The binder covers a patch of deoxyuridine 5'-triphosphate nucleotidohydrolase (dUTPase) formed by a short helix, several strands and the loops beside them. The helix presents a leucine and an alanine, while the neighbouring surface exposes two phenylalanines, a histidine, an aspartate and an arginine. Against this mixture of nonpolar and charged groups lies a helical minibinder of 81 residues.

Target sequence: MSTTDTEIEPSSTTATMKSPPKRKLQESEEPSSKKIRTDNETNIEKFNDENSSYVLRVKKHNKNAKLPYRSSTHAAGYDLYASDDVIVPANGKILVPTGISLQIPLGYYGRVAPRSGLALNYHLDVGAGVIDADYRGQVGILLFNFSKEDYQVKIGTKIAQLLLEKIITPLVEEVDDLESTDRGEGGFGSTGISDSEPTKEN

Starting binder sequence: GEFSREQLETLAEVRYKHMLKKAELFYPDSDISPEDLFDRRVSRVKTDFGLDDEDYEFVKELLLEKKEEFVEFVRKVRESR

All structures here are computer predictions, and each effect is calculated from the modelled interface rather than measured. Every mutant is built on and compared with the template, the best design up to that point. Residues numbered above 81 belong to the target, and lower numbers belong to the binder unless stated otherwise.

In the starting design, the binder's Phe3 and the first helix's Gln7, Thr10 and Leu11 gather around the target's Leu120. Further along that helix, Val14 meets His123, Arg15 and His18 engage Asp125, and Lys17, His18 and Lys21 lie against the aromatic pair Phe144 and Phe146. The second helix faces Arg111 and the stretch from Ala113 to Ala119.

The mutant R15N is predicted to bind far worse. Arg15, on the first helix, forms a salt bridge with the target's Asp125, and with asparagine in its place no reliable binding pose emerges. Asparagine is neutral and much shorter, so the loss of this charge pair is a likely cause.

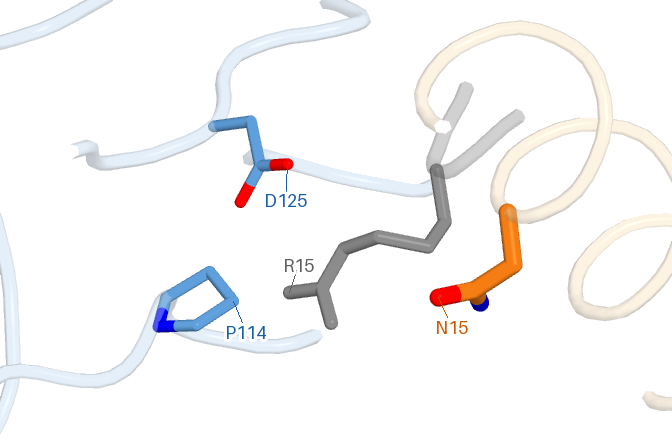
The R15N replacement near the target's Pro114 and Asp125, with the old side chain in gray, the new one in orange and target residues in blue. In every panel, a dashed line is a polar contact in that particular model; the text follows the consensus of the predictions, so the two can differ.

With Q7E/T47S/K76E, predicted affinity rises. Glu7 rests on the target's Leu120 as glutamine did, and Ser47, on the second helix, keeps the hydrogen bond that threonine made to Arg111. Position 76, on the third helix, has no lasting contact before or after. The pose shifts, but the preserved contacts do not explain the gain, and no single replacement can be credited. This mutant becomes the template.

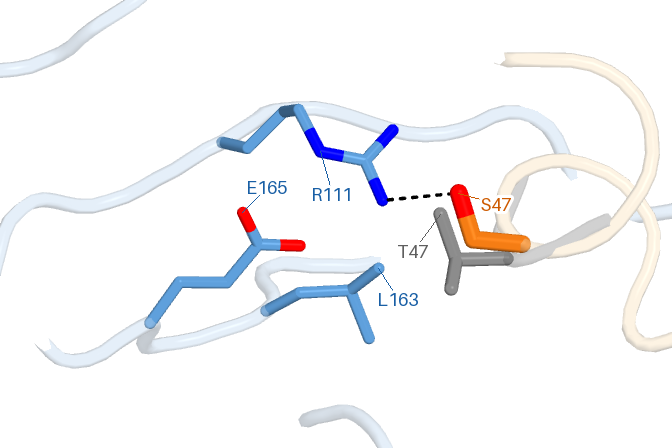
The T47S replacement, shown with the target's Arg111, Leu163 and Glu165.

R40L lowers predicted affinity. Neither arginine nor leucine at this second-helix position holds a steady contact with the target, so the contacts offer no explanation. Removing a positive charge might act at longer range or within the binder itself. Arg40 stays.

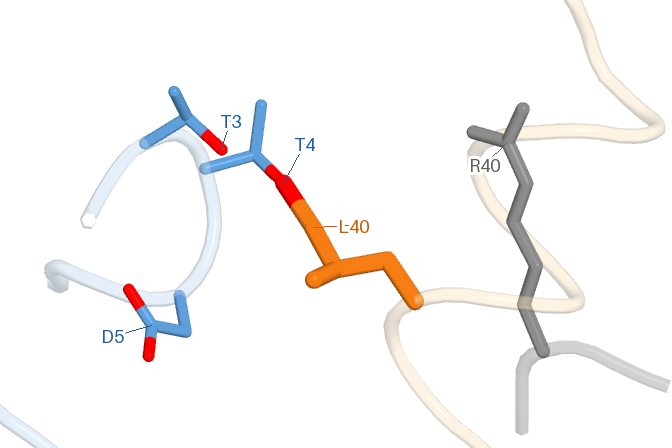
The R40L replacement, shown with the target's Thr3, Thr4 and Asp5.

Predicted affinity is essentially unchanged by L64D. The position lies on the third helix, away from the target, which probably explains why exchanging a hydrophobic side chain for an acid matters so little, even though the pose moves. The template keeps leucine.

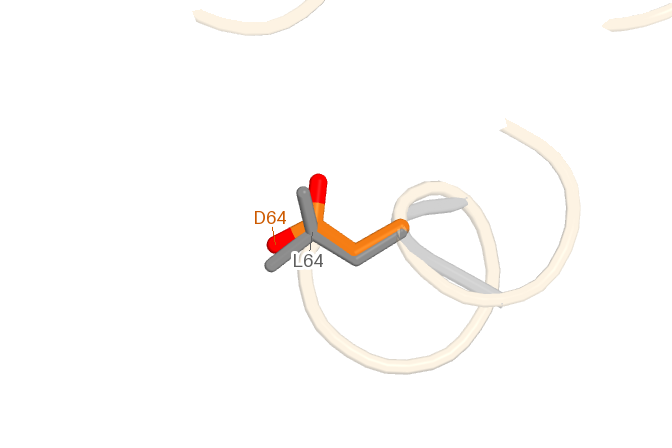
The L64D replacement, with the old binder laid onto the new pose and no target residue near enough to draw.

The triple mutant L11N/V14A/E61N is predicted to bind much worse, and it yields no dependable pose. In the template, Leu11 lies against the target's Leu120 and Val14 against His123, whereas Glu61 on the third helix makes no steady contact. Turning one nonpolar contact polar while shrinking its neighbour plausibly undermines the seating of the first helix, although the three effects cannot be separated. None of the replacements is kept.

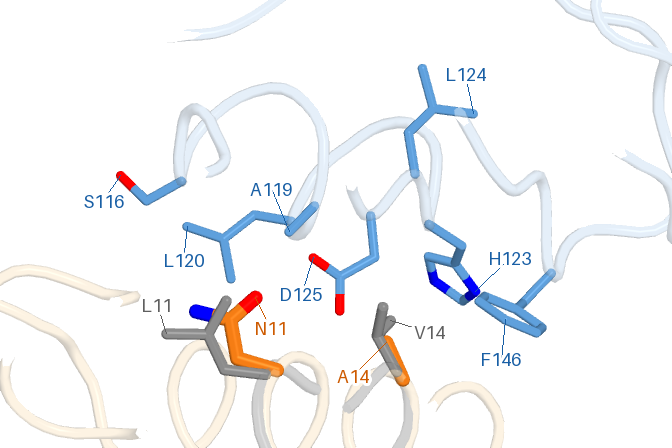
The V14A and L11N replacements laid onto the earlier design's pose, with the target's Ala119, Leu120, His123 and Asp125 among the residues drawn.

K22R is predicted to bind better. On the first helix, Lys22 only grazes the target's Ala128, and arginine likewise just brushes Gly127. A guanidinium group offers more hydrogen-bond donors to a loop backbone than an amine does, but contacts this faint do not establish the reason for the gain. Arg22 is carried into the template.

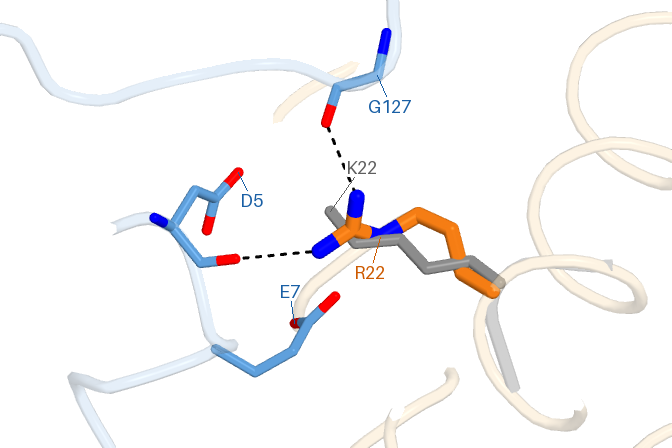
The K22R replacement near the target's Asp5, Glu7 and Gly127, with the old binder laid onto the new pose.

Predicted affinity falls sharply with K17D. Lys17 lies against the target's Phe146, where its long aliphatic stem suits the ring, whereas the short, charged aspartate finds no steady partner. The pose also shifts. Arg15 loses its salt bridge and His18 its hydrogen bond to Asp125, and the binder's Glu7 leaves Leu120. In exchange, His18 meets His123, and Arg22 pairs with Asp125 and bonds to the Val126 backbone. These new contacts apparently fail to compensate, and Lys17 is retained.

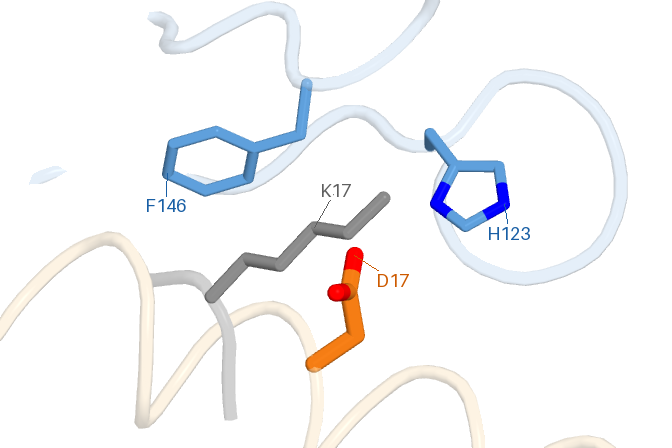
The K17D replacement, shown with the target's His123 and Phe146.

For H18A, predicted affinity rises. His18 hydrogen-bonds to the target's Asp125 and presses against that residue, Phe144 and Phe146. Alanine gives up the hydrogen bond but still touches all three. In the shifted pose, Arg22 settles against Gly127 and Phe144, and Phe26 reaches Leu142, while Phe49 loses Ala119. The smaller side chain seems to let this end of the first helix fit more closely, which may be worth more than the bond surrendered. This mutant is the new template.

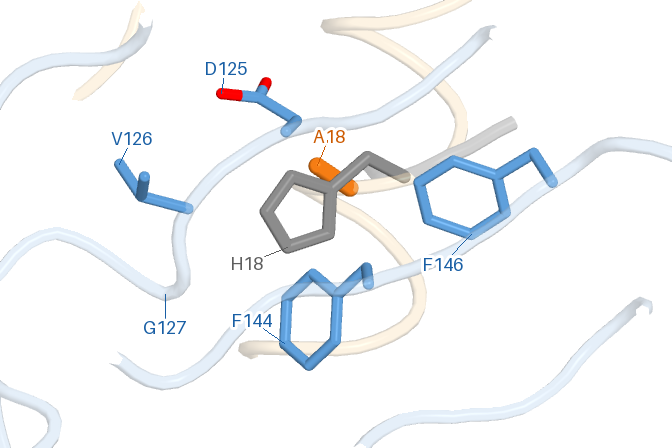
The H18A replacement, shown with the target's Asp125, Val126, Gly127, Phe144 and Phe146.

K21A is predicted to bind about as well as the template. Lys21 rests on the target's Phe144, while alanine touches both Phe144 and Phe146 in a shifted pose that takes Ala18 off Phe144. The contacts appear to be redistributed with little net effect, suggesting that the lysine's charge is dispensable here. The template is left as it is.

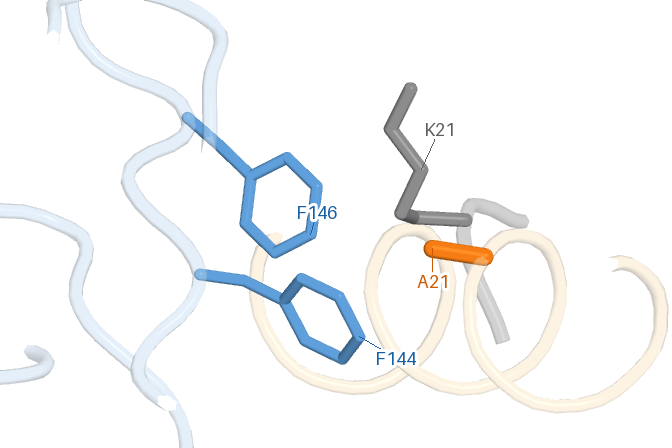
The K21A replacement, shown with the target's Phe144 and Phe146.

T10I/S30H/D48R brings a large fall in predicted affinity. Ile10 keeps threonine's contact with the target's Leu120 and adds His123, and loop position 30 stays clear of the target. On the second helix, Asp48 forms a salt bridge with Arg111 and lies against Ala113 and Pro114. Arg48 keeps only Pro114 of these, turning instead to pair with Asp125 and bond to the Val126 backbone. As the pose moves, Ala18 loses Phe144, and Arg22 loses both Gly127 and Phe144. Charge reversal beside Arg111 is the most plausible cause, though it is not tested alone. All three replacements are dropped.

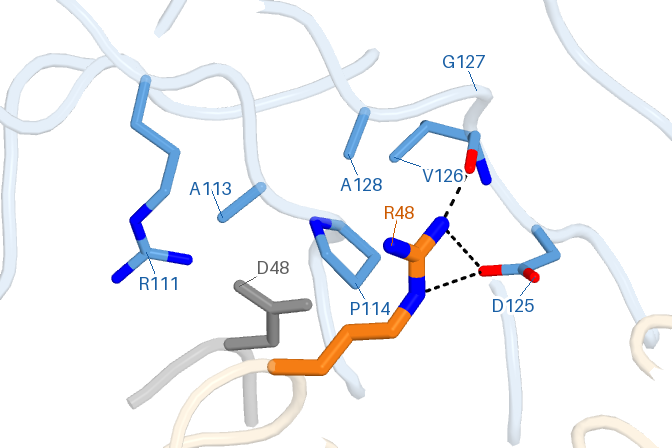
The D48R replacement, with the target's Arg111, Ala113, Pro114, Asp125 and Val126 among the residues drawn.

Y16F leaves predicted affinity much as it was. Although its neighbours on the first helix engage the target, position 16 has no steady contact with either ring. The pose shifts, but the hydroxyl appears to add little to the interface. Tyr16 remains.

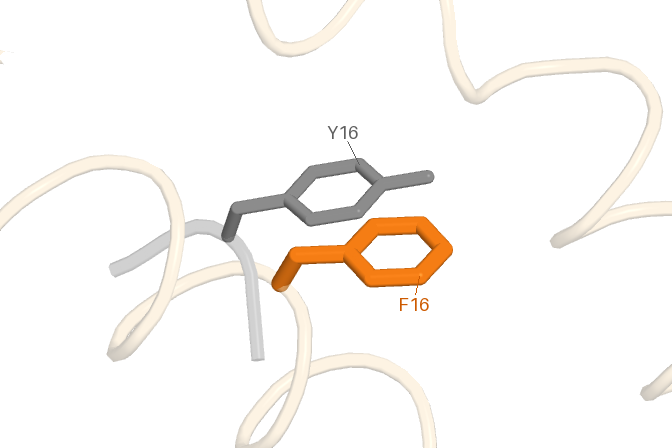
The Y16F replacement, with no target residue close enough to be shown.

With V45S, predicted affinity holds level. Neither valine nor serine at this second-helix position makes lasting contact with the target, which probably accounts for the tolerance despite some movement of the pose. The replacement is not adopted.

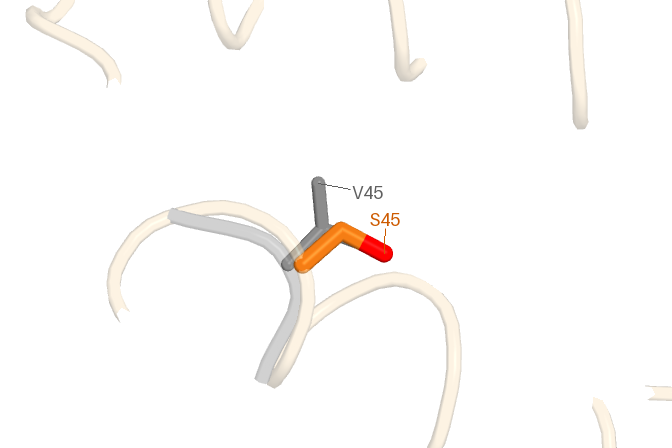
The V45S replacement, which has no target residue within drawing range.

The mutant A18G is predicted to bind about equally well. Alanine's methyl group sits against the target's Asp125, Phe144 and Phe146, which glycine only skims. The pose adjusts so that Phe49 regains Ala119 and Tyr27 loses the target's Ile8. Taken with H18A, this suggests that leaving room at position 18 matters more than the methyl contact itself. Alanine stays in the template.

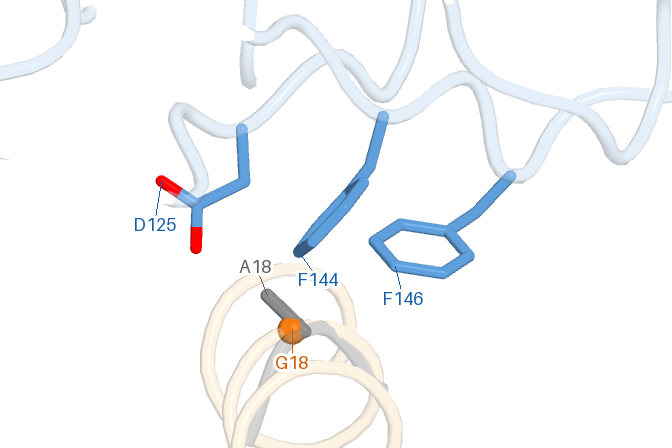
The A18G replacement, shown with the target's Asp125, Phe144 and Phe146.

V14N is predicted to bind far worse. Val14 makes a nonpolar contact with the target's His123. Asparagine keeps the contact and adds hydrogen bonds to His123 and the Ala119 backbone, while Phe49 picks up Ala119 in the altered pose. The added contacts do not account for the decline. One possibility is that these bonds do not repay the cost of taking an amide out of water, at a site better suited to a compact hydrophobic group. Valine is kept.

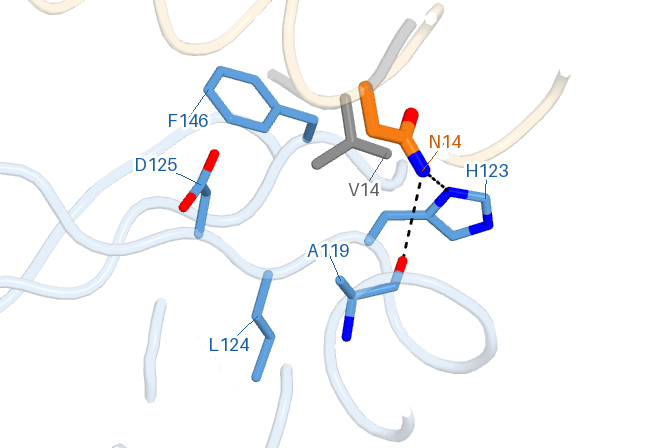
The V14N replacement, shown with the target's Ala119, His123, Leu124, Asp125 and Phe146.

Y27K makes no appreciable difference to predicted affinity. Tyr27, in the loop after the first helix, leans on the target's Ile8, whereas lysine has no steady partner. With the shift in pose, Val14 gains Asp125 and Phe49 gains Ala119. The contact with the target's amino-terminal segment thus appears minor or easily offset. The template is unchanged.

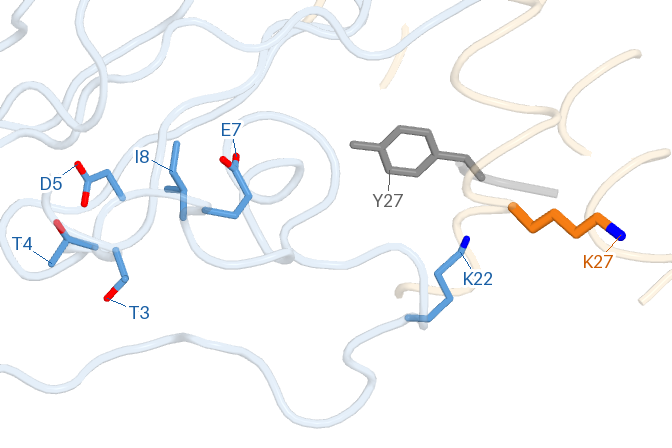
The Y27K replacement, shown with the target's Thr3, Thr4, Asp5, Glu7, Ile8 and Lys22.

Predicted affinity drops steeply for F49T. Phe49, on the second helix, spreads its ring over the target's Pro114 and Ser116, and the threonine mutant has no trustworthy pose. A small, partly polar side chain presumably cannot replace that broad nonpolar surface. Phe49 is retained.

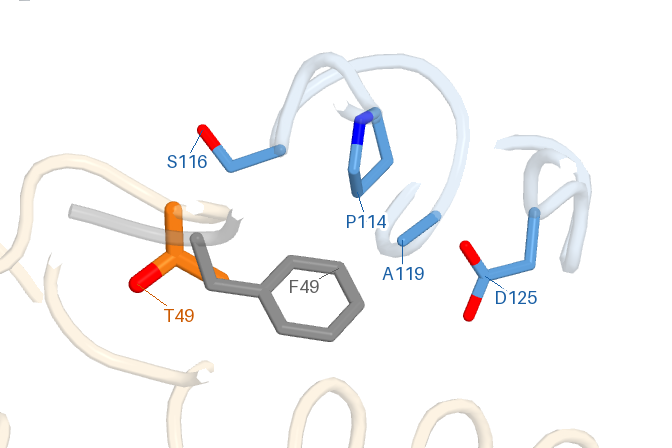
The F49T replacement, shown with the target's Pro114, Ser116, Ala119 and Asp125.

R15S is predicted to bind worse. Serine scarcely reaches the target's Asp125, with which arginine forms a salt bridge. In the shifted pose, Val14 gains Asp125 and Phe49 gains Ala119, while Tyr27 loses the target's Ile8. Two short, neutral residues have now each lowered predicted affinity at position 15, albeit in different templates, which points to the value of a long, positive side chain. Arg15 stays.

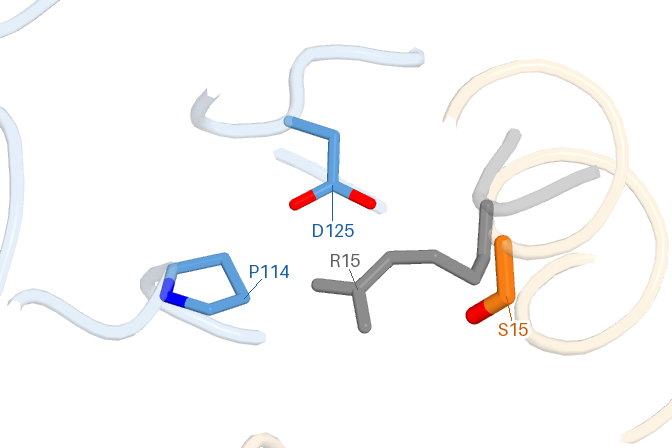
The R15S replacement, shown with the target's Pro114 and Asp125.

The best design overall is Q7E/H18A/K22R/T47S/K76E, which has a confidently modelled interface and is predicted to bind far better than the starting binder. In this model, Arg22 hydrogen-bonds to the backbone of the target's Gly127 and Ala128, Leu25 lies against Lys93 and Phe144, and Phe26 meets Leu142.

Final binder sequence: GEFSREELETLAEVRYKAMLKRAELFYPDSDISPEDLFDRRVSRVKSDFGLDDEDYEFVKELLLEKKEEFVEFVREVRESR

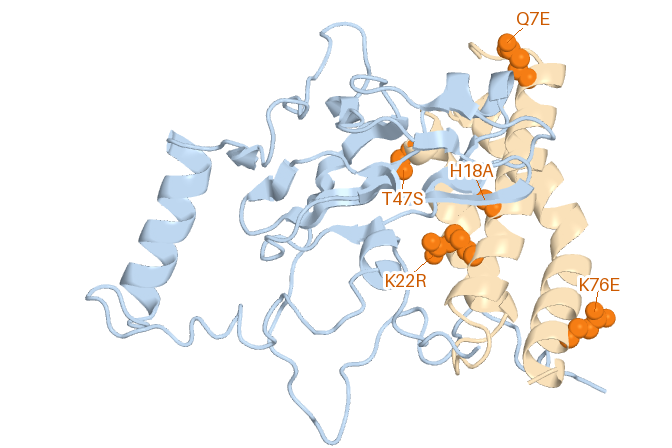
The whole final complex, with the target in pale blue, the binder in pale orange and the side chains that differ from the start as orange spheres.

For this target, the predictions favor nonpolar contacts combined with complementary charges. They call for a compact hydrophobic residue at binder position 14 against His123, a large aromatic ring at 49 over Pro114 and Ser116, and a long side chain at 17 along Phe146. Arginine is preferred at 15, opposite Asp125, and at 22, beside the Gly127 loop. Position 18 does best with a small residue, alanine or glycine, next to the two phenylalanines. Leu11 on Leu120 and Asp48 opposite Arg111 also look worth preserving, although the evidence comes only from combined replacements.

Positions 16, 21, 27, 45 and 64 tolerate the changes tried, but leucine at 40 is disfavored despite its lack of steady contact. The other changes to avoid are short neutral residues at 15, aspartate at 17, a small polar residue at 49, probably a positive charge at 48, and an amide at 14, even though it adds hydrogen bonds.